# Reshaping an antibody interface against Hirsutella EthD

The target was the ethyl tert-butyl ether degradation protein EthD from Hirsutella.

Target sequence: MPAIVMITYARSPDLQFNHSHYYSTHMPLCNQKWAKYGFQSWDVVEMTEDSPYALMCVMRWTSMEAYQKAMQEEGAEIMADIKNFTNVRPVALKGTVKEQWSAGK

Starting antibody Fv, numbered sequentially along each chain: VH: EVQLVESGGGLVQPGGSLRLSCATSGYTFTDYGIHWMRQAPGKGLEWVAGIVPSSGKKSHNQRFMDRFTISVDKSTSTAYMQMNSLRAEDTAVYYCARLTISFEVFPTFALDVWGQGTLVTVSS VL: DIQMTQSPSSLSASVGDRVTITCRASQDVMDFLNWYQQKPGKAPKLLIYYADKLQSGVPSRFSGSGSGTDYTLTISSLQPEDFATYYCQQSYDYPWTFGQGTKVEIK

Structure prediction before any mutation:
């Protein structure tokens, strides 16, 4: 069953976020490390100002087990890079896709 | 019952070598990382190195680079640490521990099961 | 390297006392902070992970709190089996580092 993992960064007056590092270094590191673990795609979303989150990364995985294995085996190096782009503790929201529809084929 | 048992410690002269073993049981060896820590007499804990058994991926403290190398044997569910060019300041109890990951709020790592340790004494 | 500094280095307390131990990191460790208990001649035992999550099998009198650079381990009512040395450890950045330890002794 496909899984979605959303990495959220809460909005706060003290938020520091280095977008350049995130796009040019952190996300490519995820691609490099997780390519063989069923990591399918990601979207980085700049949230609207009414949201409690400033930014969210939506990741798509072949399964929840694939995500967990990728984190277990390669996650420590990726987590060690968080200090280089933000001072916010991320929160991971995750679930299994039960239904899906797409307008385009 | 999850168990980790270190062996291979002993008395060695400066410049000598030892290989430590960490025999594991009671769980699937390839599902968890294995890390080595040390504790000098009367001192605190120091992280030395870690390995992911399934892939062989290693992480290590730069202080021990080139002298201490870690490995695993998946067929015997055992991790090893080869220690070379030993110095008096390497005298310590060496522990292996299992690295677990929790997915509650955000993925995080902790050392949830430790062995009882093996003493390495480096003395002329 | 991230330096972890515990306070106090040692303390004396009576059974039933509330004990607090603090751990200060040299930089923000974003709650990637664990606490271990070590009794003499024994291996460390995991108590708290992710700053405030209680490890399975650990008595509820143990709790963790804090954020950023400042973290606290609390024992709400000290028991005879709690006399030990306690270590904080960050798992935020390599090398992973421990505090110097806090020894809790019986008064």
């Amino acid at each position: 069953m496909p899984a979605i993992v959303m990495i959220t960064y809460a909005r706060s007056p003290d938020l520091q976020f280095n977008h350049s590092h995130y796009y040019s270094t952190h996300m490519p590191l995820c691609n490099q490390k997780w390519a063989k673990y069923g990591f399918q795609s990601w979207d980085v979303v700049e949230m609207t100002e009414d949201s409690p989150y400033a930014l969210m990364c939506v990741m798509r995985w072949t399964s929840m087990e694939a995500y967990q294995k990728a984190m277990q085996e390669e996650g420590a190096e990726i987590m060690a890079d968080i200090k280089n782009f933000t001072n916010v503790r991320p929160v991971a929201l995750k679930g299994t896709v039960k239904e899906q529809w797409s307008a385009g084929k | 019952e999850v168990q980790l048992v270190e062996s291979g410690g002993g008395l060695v002269q400066p410049g000598g070598s030892l290989r430590l073993s960490c025999a594991t049981s009671g769980y699937t060896f390839t599902d968890y990382g294995i890390h080595w820590m040390r504790q000098a007499p009367g001192k605190g804990l120091e992280w030395v190195a870690g390995i992911v058994p399934s892939s062989g991926k290693k992480s290590h403290n730069q202080r021990f680079m080139d002298r201490f190398t870690i490995s695993v044997d998946k067929s015997t569910s055992t991790a090893y640490m080869q220690m070379n060019s030993l110095r008096a300041e390497d005298t310590a109890v060496y522990y292996c521990a299992r690295l677990t990951i929790s997915f509650e709020v955000f993925p995080t790592f902790a050392l949830d099961v430790w062995g009882q340790g093996t003493l390495v004494t480096v003395s002329s | 390297d991230i330096q972890m500094t515990q306070s106090p280095s040692s303390l004396s307390a009576s059974v039933g006392d509330r004990v607090t131990i603090t751990c200060r990191a040299s930089q923000d460790v974003m709650d990637f902070l664990n606490w271990y208990q070590q009794k003499p001649g024994k291996a460390p035992k995991l108590l708290i992970y992710y700053a405030d999550k209680l490890q399975s099998g650990v008595p509820s009198r143990f709790s963790g709190s804090g954020s950023g650079t400042d973290y606290t381990l609390t024992i709400s009512s000290l028991q005879p089996e709690d006399f030990a040395t306690y270590y904080c450890q960050q798992s935020y950045d390599y090398p992973w580092t421990f505090g110097q330890g806090t020894k809790v002794e019986i008064k």

All structures here were modelled, and every binding outcome is a prediction drawn from those models rather than a measurement.

## Aromatic residues along the target's Ala76 helix

The first design combined heavy-chain Thr108Tyr with light-chain Tyr94Phe/Trp96Ile. Tyr94 had rested against target Ala76, while Trp96 only grazed that residue and Thr108 grazed target Met79. Predicted binding was greatly reduced, so the starting antibody remained the parent sequence. The variant could not be placed reliably on the target, leaving no contacts to show which mutation was responsible.

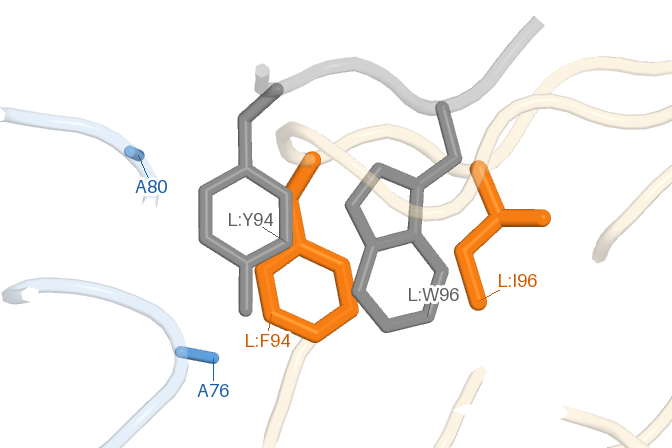
Light-chain Tyr94Phe/Trp96Ile near target Ala76 and Ala80, with old side chains in gray, new ones in orange and target residues in blue. Each close-up shows one of several predicted models, with close polar atoms joined by dashes; the text goes by what most predictions agree on, which may be fewer bonds.

Heavy-chain Phe109Leu changed a CDR-H3 ring that lay across target Gly75, Ala76 and Met79. The design came out far behind in the prediction and had no dependable binding geometry. Glycine and alanine leave a flat patch on a helix, which a broad ring probably covered better than a smaller, branched leucine could.

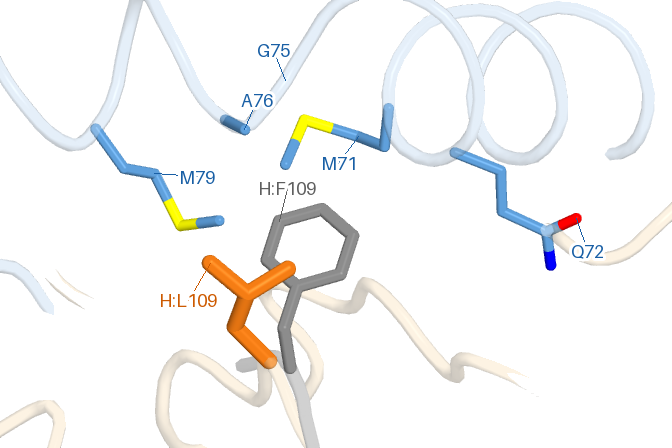
Heavy-chain Phe109Leu beside target Gly75, Ala76 and Met79.

Next came heavy-chain Gly33Asp with light-chain Met30Phe/Tyr92Trp. Gly33 had no lasting target contact, Met30 touched target Ile82 and the loop from Thr86 to Arg89, and Tyr92 leaned on target Lys83 and hydrogen-bonded to its backbone. The design was far inferior by the score, and its placement was uncertain. All three mutations added bulk, so crowding was plausible, although none could be singled out.

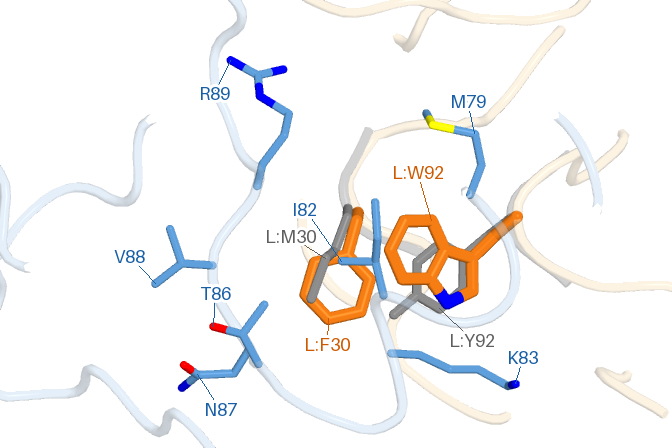
Light-chain Met30Phe/Tyr92Trp with target Ile82, Lys83 and Thr86 through Arg89.

## The CDR-H3 tip and the target's strands

Heavy-chain Val105Ile enlarged a residue that touched target Val91 and shared a backbone hydrogen bond with target Ala92. Predicted binding was essentially unchanged, and the mutation was not kept. Isoleucine preserved both interactions, and its extra carbon apparently found nothing useful to do.

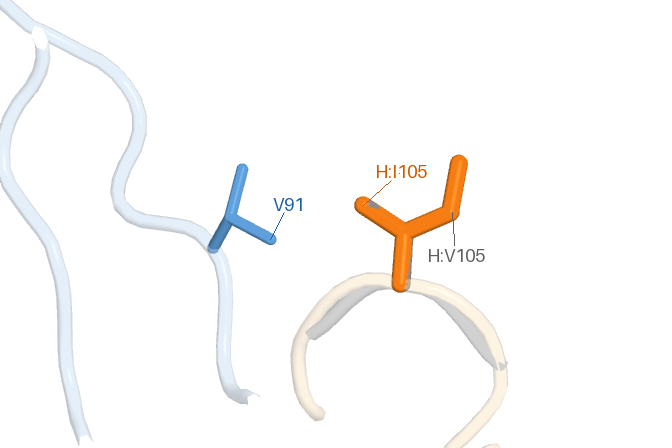
Heavy-chain Val105Ile next to target Val91.

Heavy-chain Glu104Ile/Phe106Gly was paired with light-chain Asp93Val. Phe106 had nestled among target Ile7, Met79, Ile82, Pro90 and Val91. Glu104 brushed target Lys94, and Asp93 formed a salt bridge with target Lys83. The predicted effect was strongly negative, and no trustworthy complex emerged. Emptying a hydrophobic pocket was a likely cause, though the design also removed the charge needed for the salt bridge.

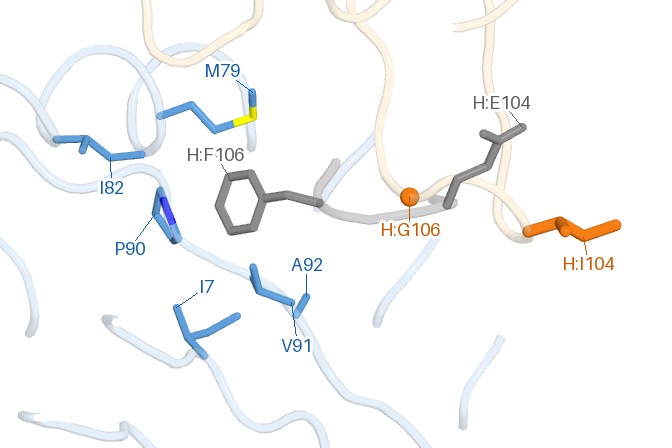
Heavy-chain Glu104Ile/Phe106Gly, overlaid on the parent sequence's pose, among target Ile7, Met79, Ile82, Pro90 and Val91.

Heavy-chain Phe106Val then changed only the residue in that pocket. It was predicted to diminish binding sharply, again without a reliable placement. Hydrophobic character alone seemed insufficient: valine was probably too short to span the space between the target's helix and strands.

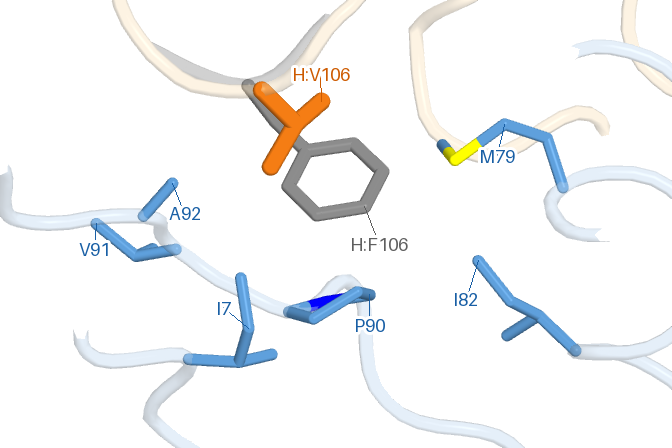
Heavy-chain Phe106Val among target Ile7, Met79, Ile82 and Pro90 through Ala92.

The next design joined heavy-chain Phe103Tyr/Val105Pro to light-chain Tyr92Trp. Phe103 had lain against target Tyr67, Gln68 and Met71, with a backbone hydrogen bond to target Lys94. Val105 met target Val91 and Ala92, and Tyr92 engaged target Lys83. This design came out far ahead in the prediction and became the parent sequence.

Tyr103 retained the ring's neighbors, rested against Lys94 and hydrogen-bonded to the Gln68 backbone. Pro105 gave up Val91 but held the backbone bond to Ala92, while Trp92 touched target Ile82 and Lys83. Heavy-chain Glu104 gained a salt bridge to target Lys94, although some light-chain packing was lost. Proline restricts backbone motion and may have held the loop in its binding shape, and tyrosine added a polar group without sacrificing the ring. Their individual contributions were not isolated.

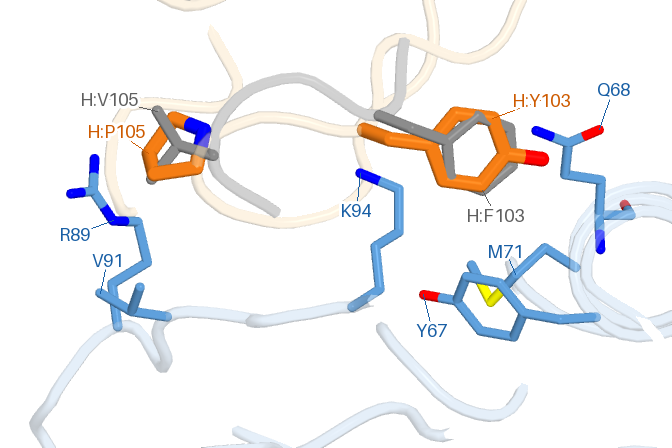
Heavy-chain Phe103Tyr/Val105Pro with target Tyr67, Gln68, Met71, Val91 and Lys94.

## The light-chain loops from target Ala76 to Arg89

Light-chain Asp31Gly removed a CDR-L1 side chain that formed a salt bridge with target Arg89. The predicted effect was neutral, and aspartate stayed. Glycine hardly reached Arg89, but light-chain Tyr50 picked up a hydrogen bond to it, perhaps offsetting the loss.

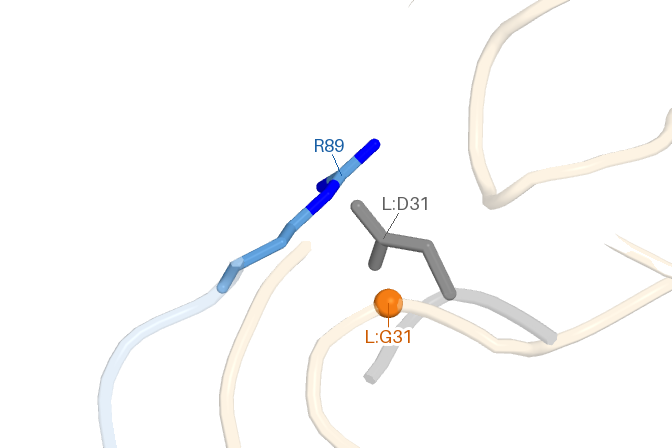
Light-chain Asp31Gly beside target Arg89.

Light-chain Tyr50Asn/Tyr94Ile/Trp96Leu replaced three aromatic residues. Tyr50 had skimmed target Arg89, Tyr94 had skimmed target Ala76, and Trp96 made no persistent contact. The design was far inferior by the score and yielded no convincing complex. Such faint contacts did not explain the loss; the rings may instead have supported the antibody's own loops.

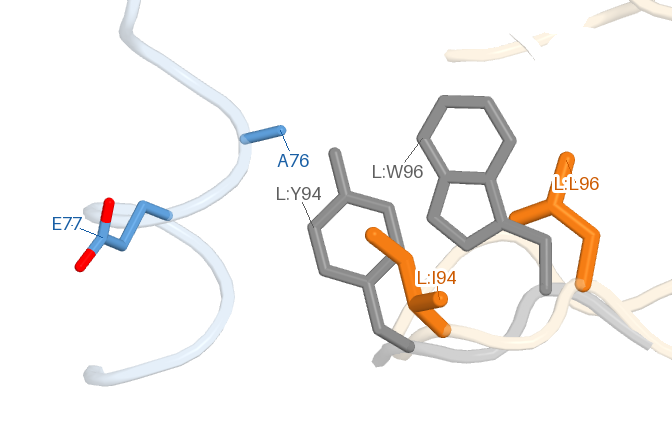
Light-chain Tyr94Ile/Trp96Leu near target Ala76 and Glu77.

Heavy-chain Glu104Val came with light-chain Trp92Tyr/Trp96Tyr. Glu104 had held the salt bridge to target Lys94, Trp92 had touched target Ile82 and Lys83, and Trp96 had no regular partner on the target. Predicted binding was improved, making this the new parent sequence.

Neither Val104 nor Tyr96 contacted the target consistently. The restored Tyr92 hydrogen-bonded to the backbone of target Ala80, Ile82 and Lys83, suggesting that its hydroxyl suited the exposed backbone at the helix end. Light-chain Gln27 gained a hydrogen bond to target Lys83, light-chain Asp28 a salt bridge to target Arg89, and heavy-chain Ser55 a backbone bond to target Glu73. Together these may have outweighed the salt bridges lost by Glu104 and light-chain Asp93.

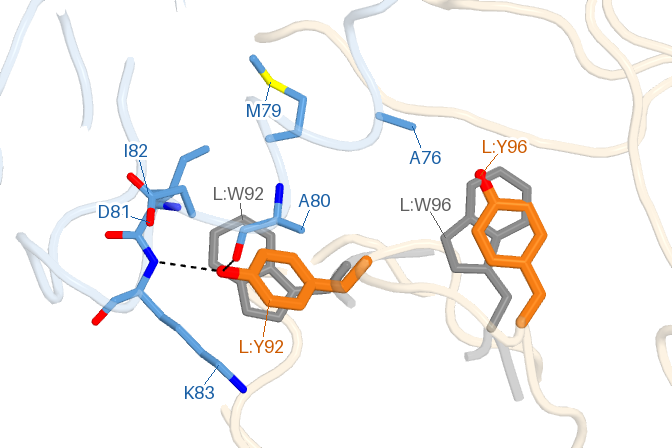
Light-chain Trp92Tyr/Trp96Tyr along target Ala76 and Met79 through Lys83.

## The hydrophobic pocket and its surroundings

Heavy-chain Phe106Met altered the residue enclosed by target Ile7, Met79, Ile82, Pro90, Val91 and Ala92. The design fell far behind in the prediction. Methionine retained contact only with Met79 and Pro90, suggesting that a slim, flexible chain could not fill the pocket as the ring had.

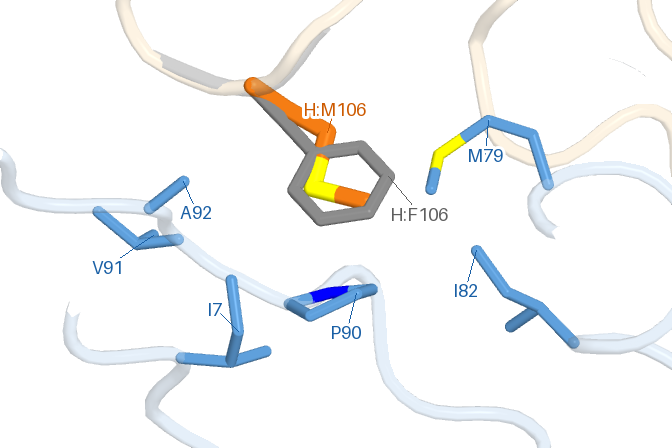
Heavy-chain Phe106Met with target Ile7, Met79, Ile82 and Pro90 through Ala92.

Light-chain Tyr50Met changed a CDR-L2 residue in glancing contact with target Pro90. It was about level by the score and was not adopted. Methionine made no stable target contact. Elsewhere, light-chain Met30 gained packing against target Ile82 and Asn87, while light-chain Asp28 lost its salt bridge, among other shifts that may have cancelled out. The ring at position 50 appeared dispensable in this background.

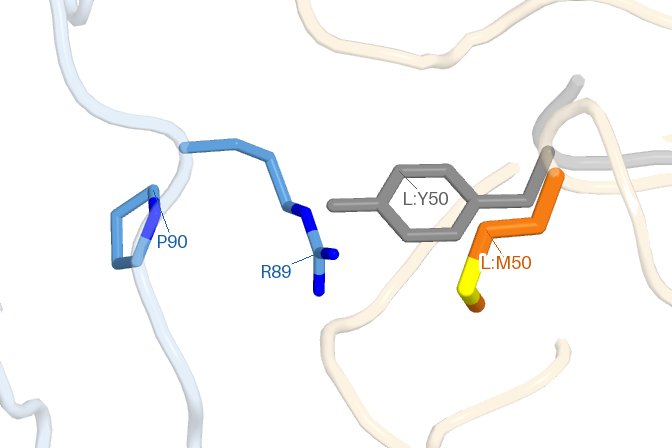
Light-chain Tyr50Met near target Arg89 and Pro90.

Heavy-chain Tyr103Ser was combined with light-chain Tyr50Trp/Asp93Glu. Tyr103 had covered target Tyr67, Gln68, Met71 and Lys94, while Tyr50 grazed target Pro90 and Asp93 touched target Ala80. Predicted binding was greatly reduced, with no clear docking arrangement. Losing the broad surface of Tyr103 was a plausible cause, but the larger light-chain residues could also have interfered.

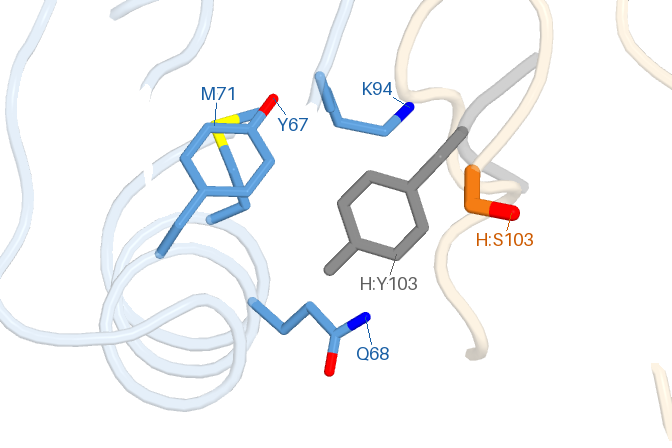
Heavy-chain Tyr103Ser against target Tyr67, Gln68, Met71 and Lys94.

Heavy-chain Val52Ile/Pro105Asp/Phe106Leu followed. Val52 had rested on target Glu73, Pro105 had bonded to the backbone of target Ala92, and Phe106 had filled the pocket. The predicted effect was strongly negative, and the bound geometry was unresolved. The result fitted the earlier losses at position 106, although removing proline might also have loosened the loop.

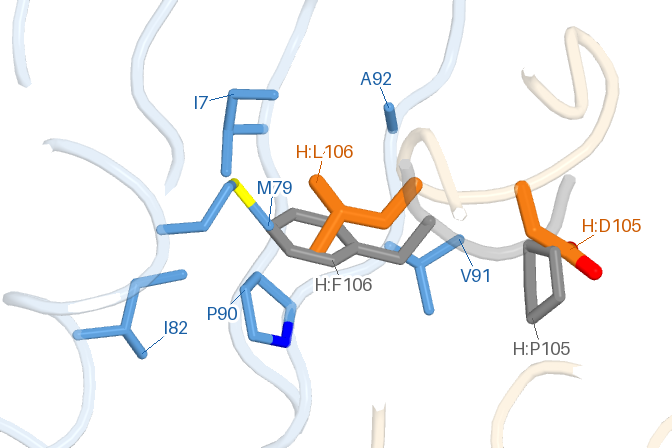
Heavy-chain Pro105Asp/Phe106Leu near target Ile7, Met79, Ile82 and Pro90 through Ala92.

## CDR-L3 at the helix end

Light-chain Tyr92Pro/Asp93Ser/Tyr94Gln rewrote adjacent residues. Tyr92 had bonded to the backbone of target Ala80, Ile82 and Lys83, Asp93 had touched target Ala80, and Tyr94 had touched target Ala76. Predicted binding was about unchanged, so the parent sequence stood. Pro92 settled against target Ala76, Met79 and Ala80, Ser93 hydrogen-bonded to target Lys83, and Gln94 had no lasting contact. These new interactions may have compensated for those the tyrosines had supplied.

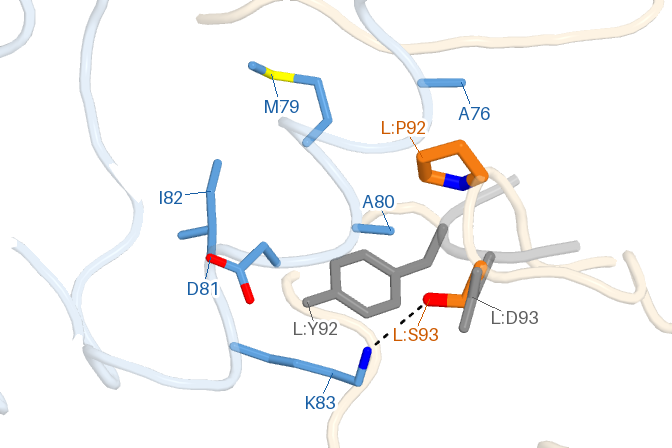
Light-chain Tyr92Pro/Asp93Ser beside target Ala76, Met79, Ala80 and Lys83.

## The heavy-chain loops around target Gln72 and Glu73

Heavy-chain Ser55Gly changed a CDR-H2 residue that hydrogen-bonded to target Glu73 through both side chain and backbone. It was predicted to boost binding and was carried into the parent sequence. Gly55 itself had no steady contact. However, heavy-chain Pro53 now touched target Gln72, and heavy-chain Ser54 gained a backbone bond to Glu73 while losing a bond to target Lys69. Glycine permits backbone angles that other residues disfavor, which may have let its neighbors sit more comfortably.

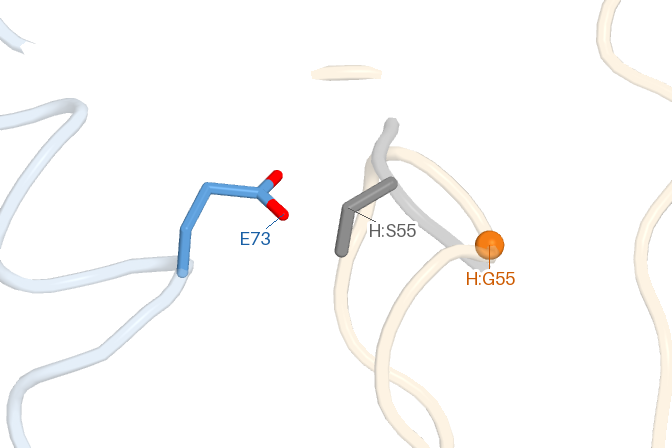
Heavy-chain Ser55Gly next to target Glu73.

Heavy-chain Thr30Ile/Val52Pro/Pro53Val altered the same region. The Thr30 backbone had bonded to target Lys69, Val52 had touched target Glu73, and Pro53 had touched target Gln72 and Glu73. The design was inferior by the score. The Ile30 backbone bonded to Gln72 and Pro52 met Gln72 and Glu73, but Val53 lost contact. Heavy-chain Asp31 and Ser54 also lost their backbone bonds to the target, so shifting the proline may have bent the loop unfavorably.

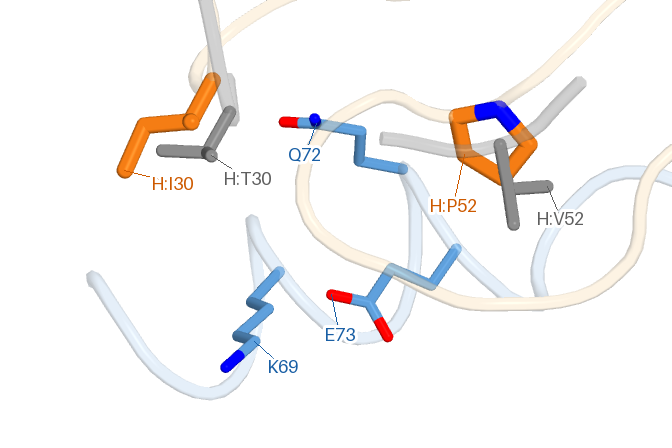
Heavy-chain Thr30Ile/Val52Pro with target Lys69, Gln72 and Glu73.

Heavy-chain Asp31Phe/Phe109Leu was joined by light-chain Asp31Gly. The backbone of heavy-chain Asp31 had bonded to target Gln72, Phe109 had covered target Gly75, Ala76 and Met79, and light-chain Asp31 had formed a salt bridge with target Arg89. The design came out far behind in the prediction and could not be positioned reliably. Individually, in earlier backgrounds, Phe109Leu had been very costly and Asp31Gly neutral. That made leucine the leading suspect, with the effect of Asp31Phe unknown.

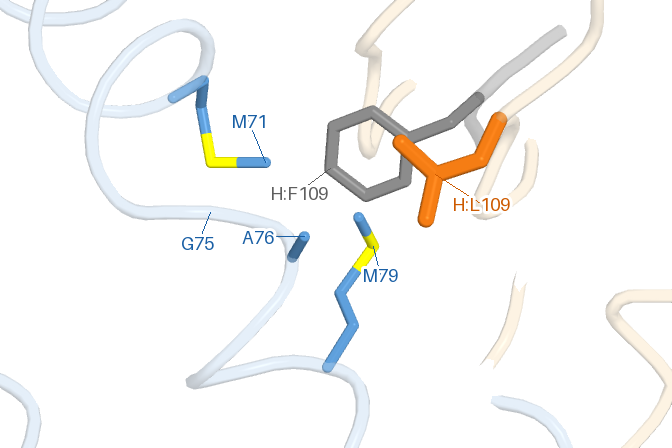
Heavy-chain Phe109Leu with target Met71, Gly75, Ala76 and Met79.

## The interface as a whole

The best design carried heavy-chain Ser55Gly/Phe103Tyr/Glu104Val/Val105Pro and light-chain Trp96Tyr. It was far superior to the starting antibody by the score, and its interface was modelled with confidence.

Final sequence: VH: EVQLVESGGGLVQPGGSLRLSCATSGYTFTDYGIHWMRQAPGKGLEWVAGIVPSGGKKSHNQRFMDRFTISVDKSTSTAYMQMNSLRAEDTAVYYCARLTISYVPFPTFALDVWGQGTLVTVSS VL: DIQMTQSPSSLSASVGDRVTITCRASQDVMDFLNWYQQKPGKAPKLLIYYADKLQSGVPSRFSGSGSGTDYTLTISSLQPEDFATYYCQQSYDYPYTFGQGTKVEIK

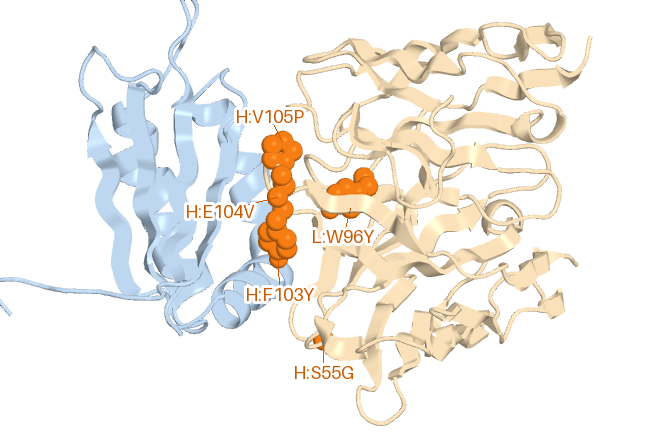
The final complex, with the target in pale blue, the antibody in pale orange and side chains that differ from the start as orange spheres.

Above all, the predictions favored an aromatic CDR-H3: heavy-chain Phe106 in the pocket around target Ile7, Met79 and Ile82, and heavy-chain Phe109 over target Gly75 and Ala76. As part of a combination, they also favored heavy-chain Tyr103 against target Tyr67, Gln68 and Met71, and heavy-chain Pro105 pairing its backbone with target Ala92.

Around this core, they favored glycine at heavy-chain position 55, with its neighbors engaging target Gln72 and Glu73. Light-chain Tyr92 suited the helix end near target Lys83, although a proline-containing loop did about as well. Heavy-chain Lys57 paired with target Glu74 and Glu77 but was never varied, and several other salt bridges appeared expendable.

The predictions argued against replacing the core rings with smaller or more flexible side chains, even hydrophobic ones. They also suggested keeping light-chain position 96 aromatic despite its scant target contact, though both designs that removed that ring carried other mutations too.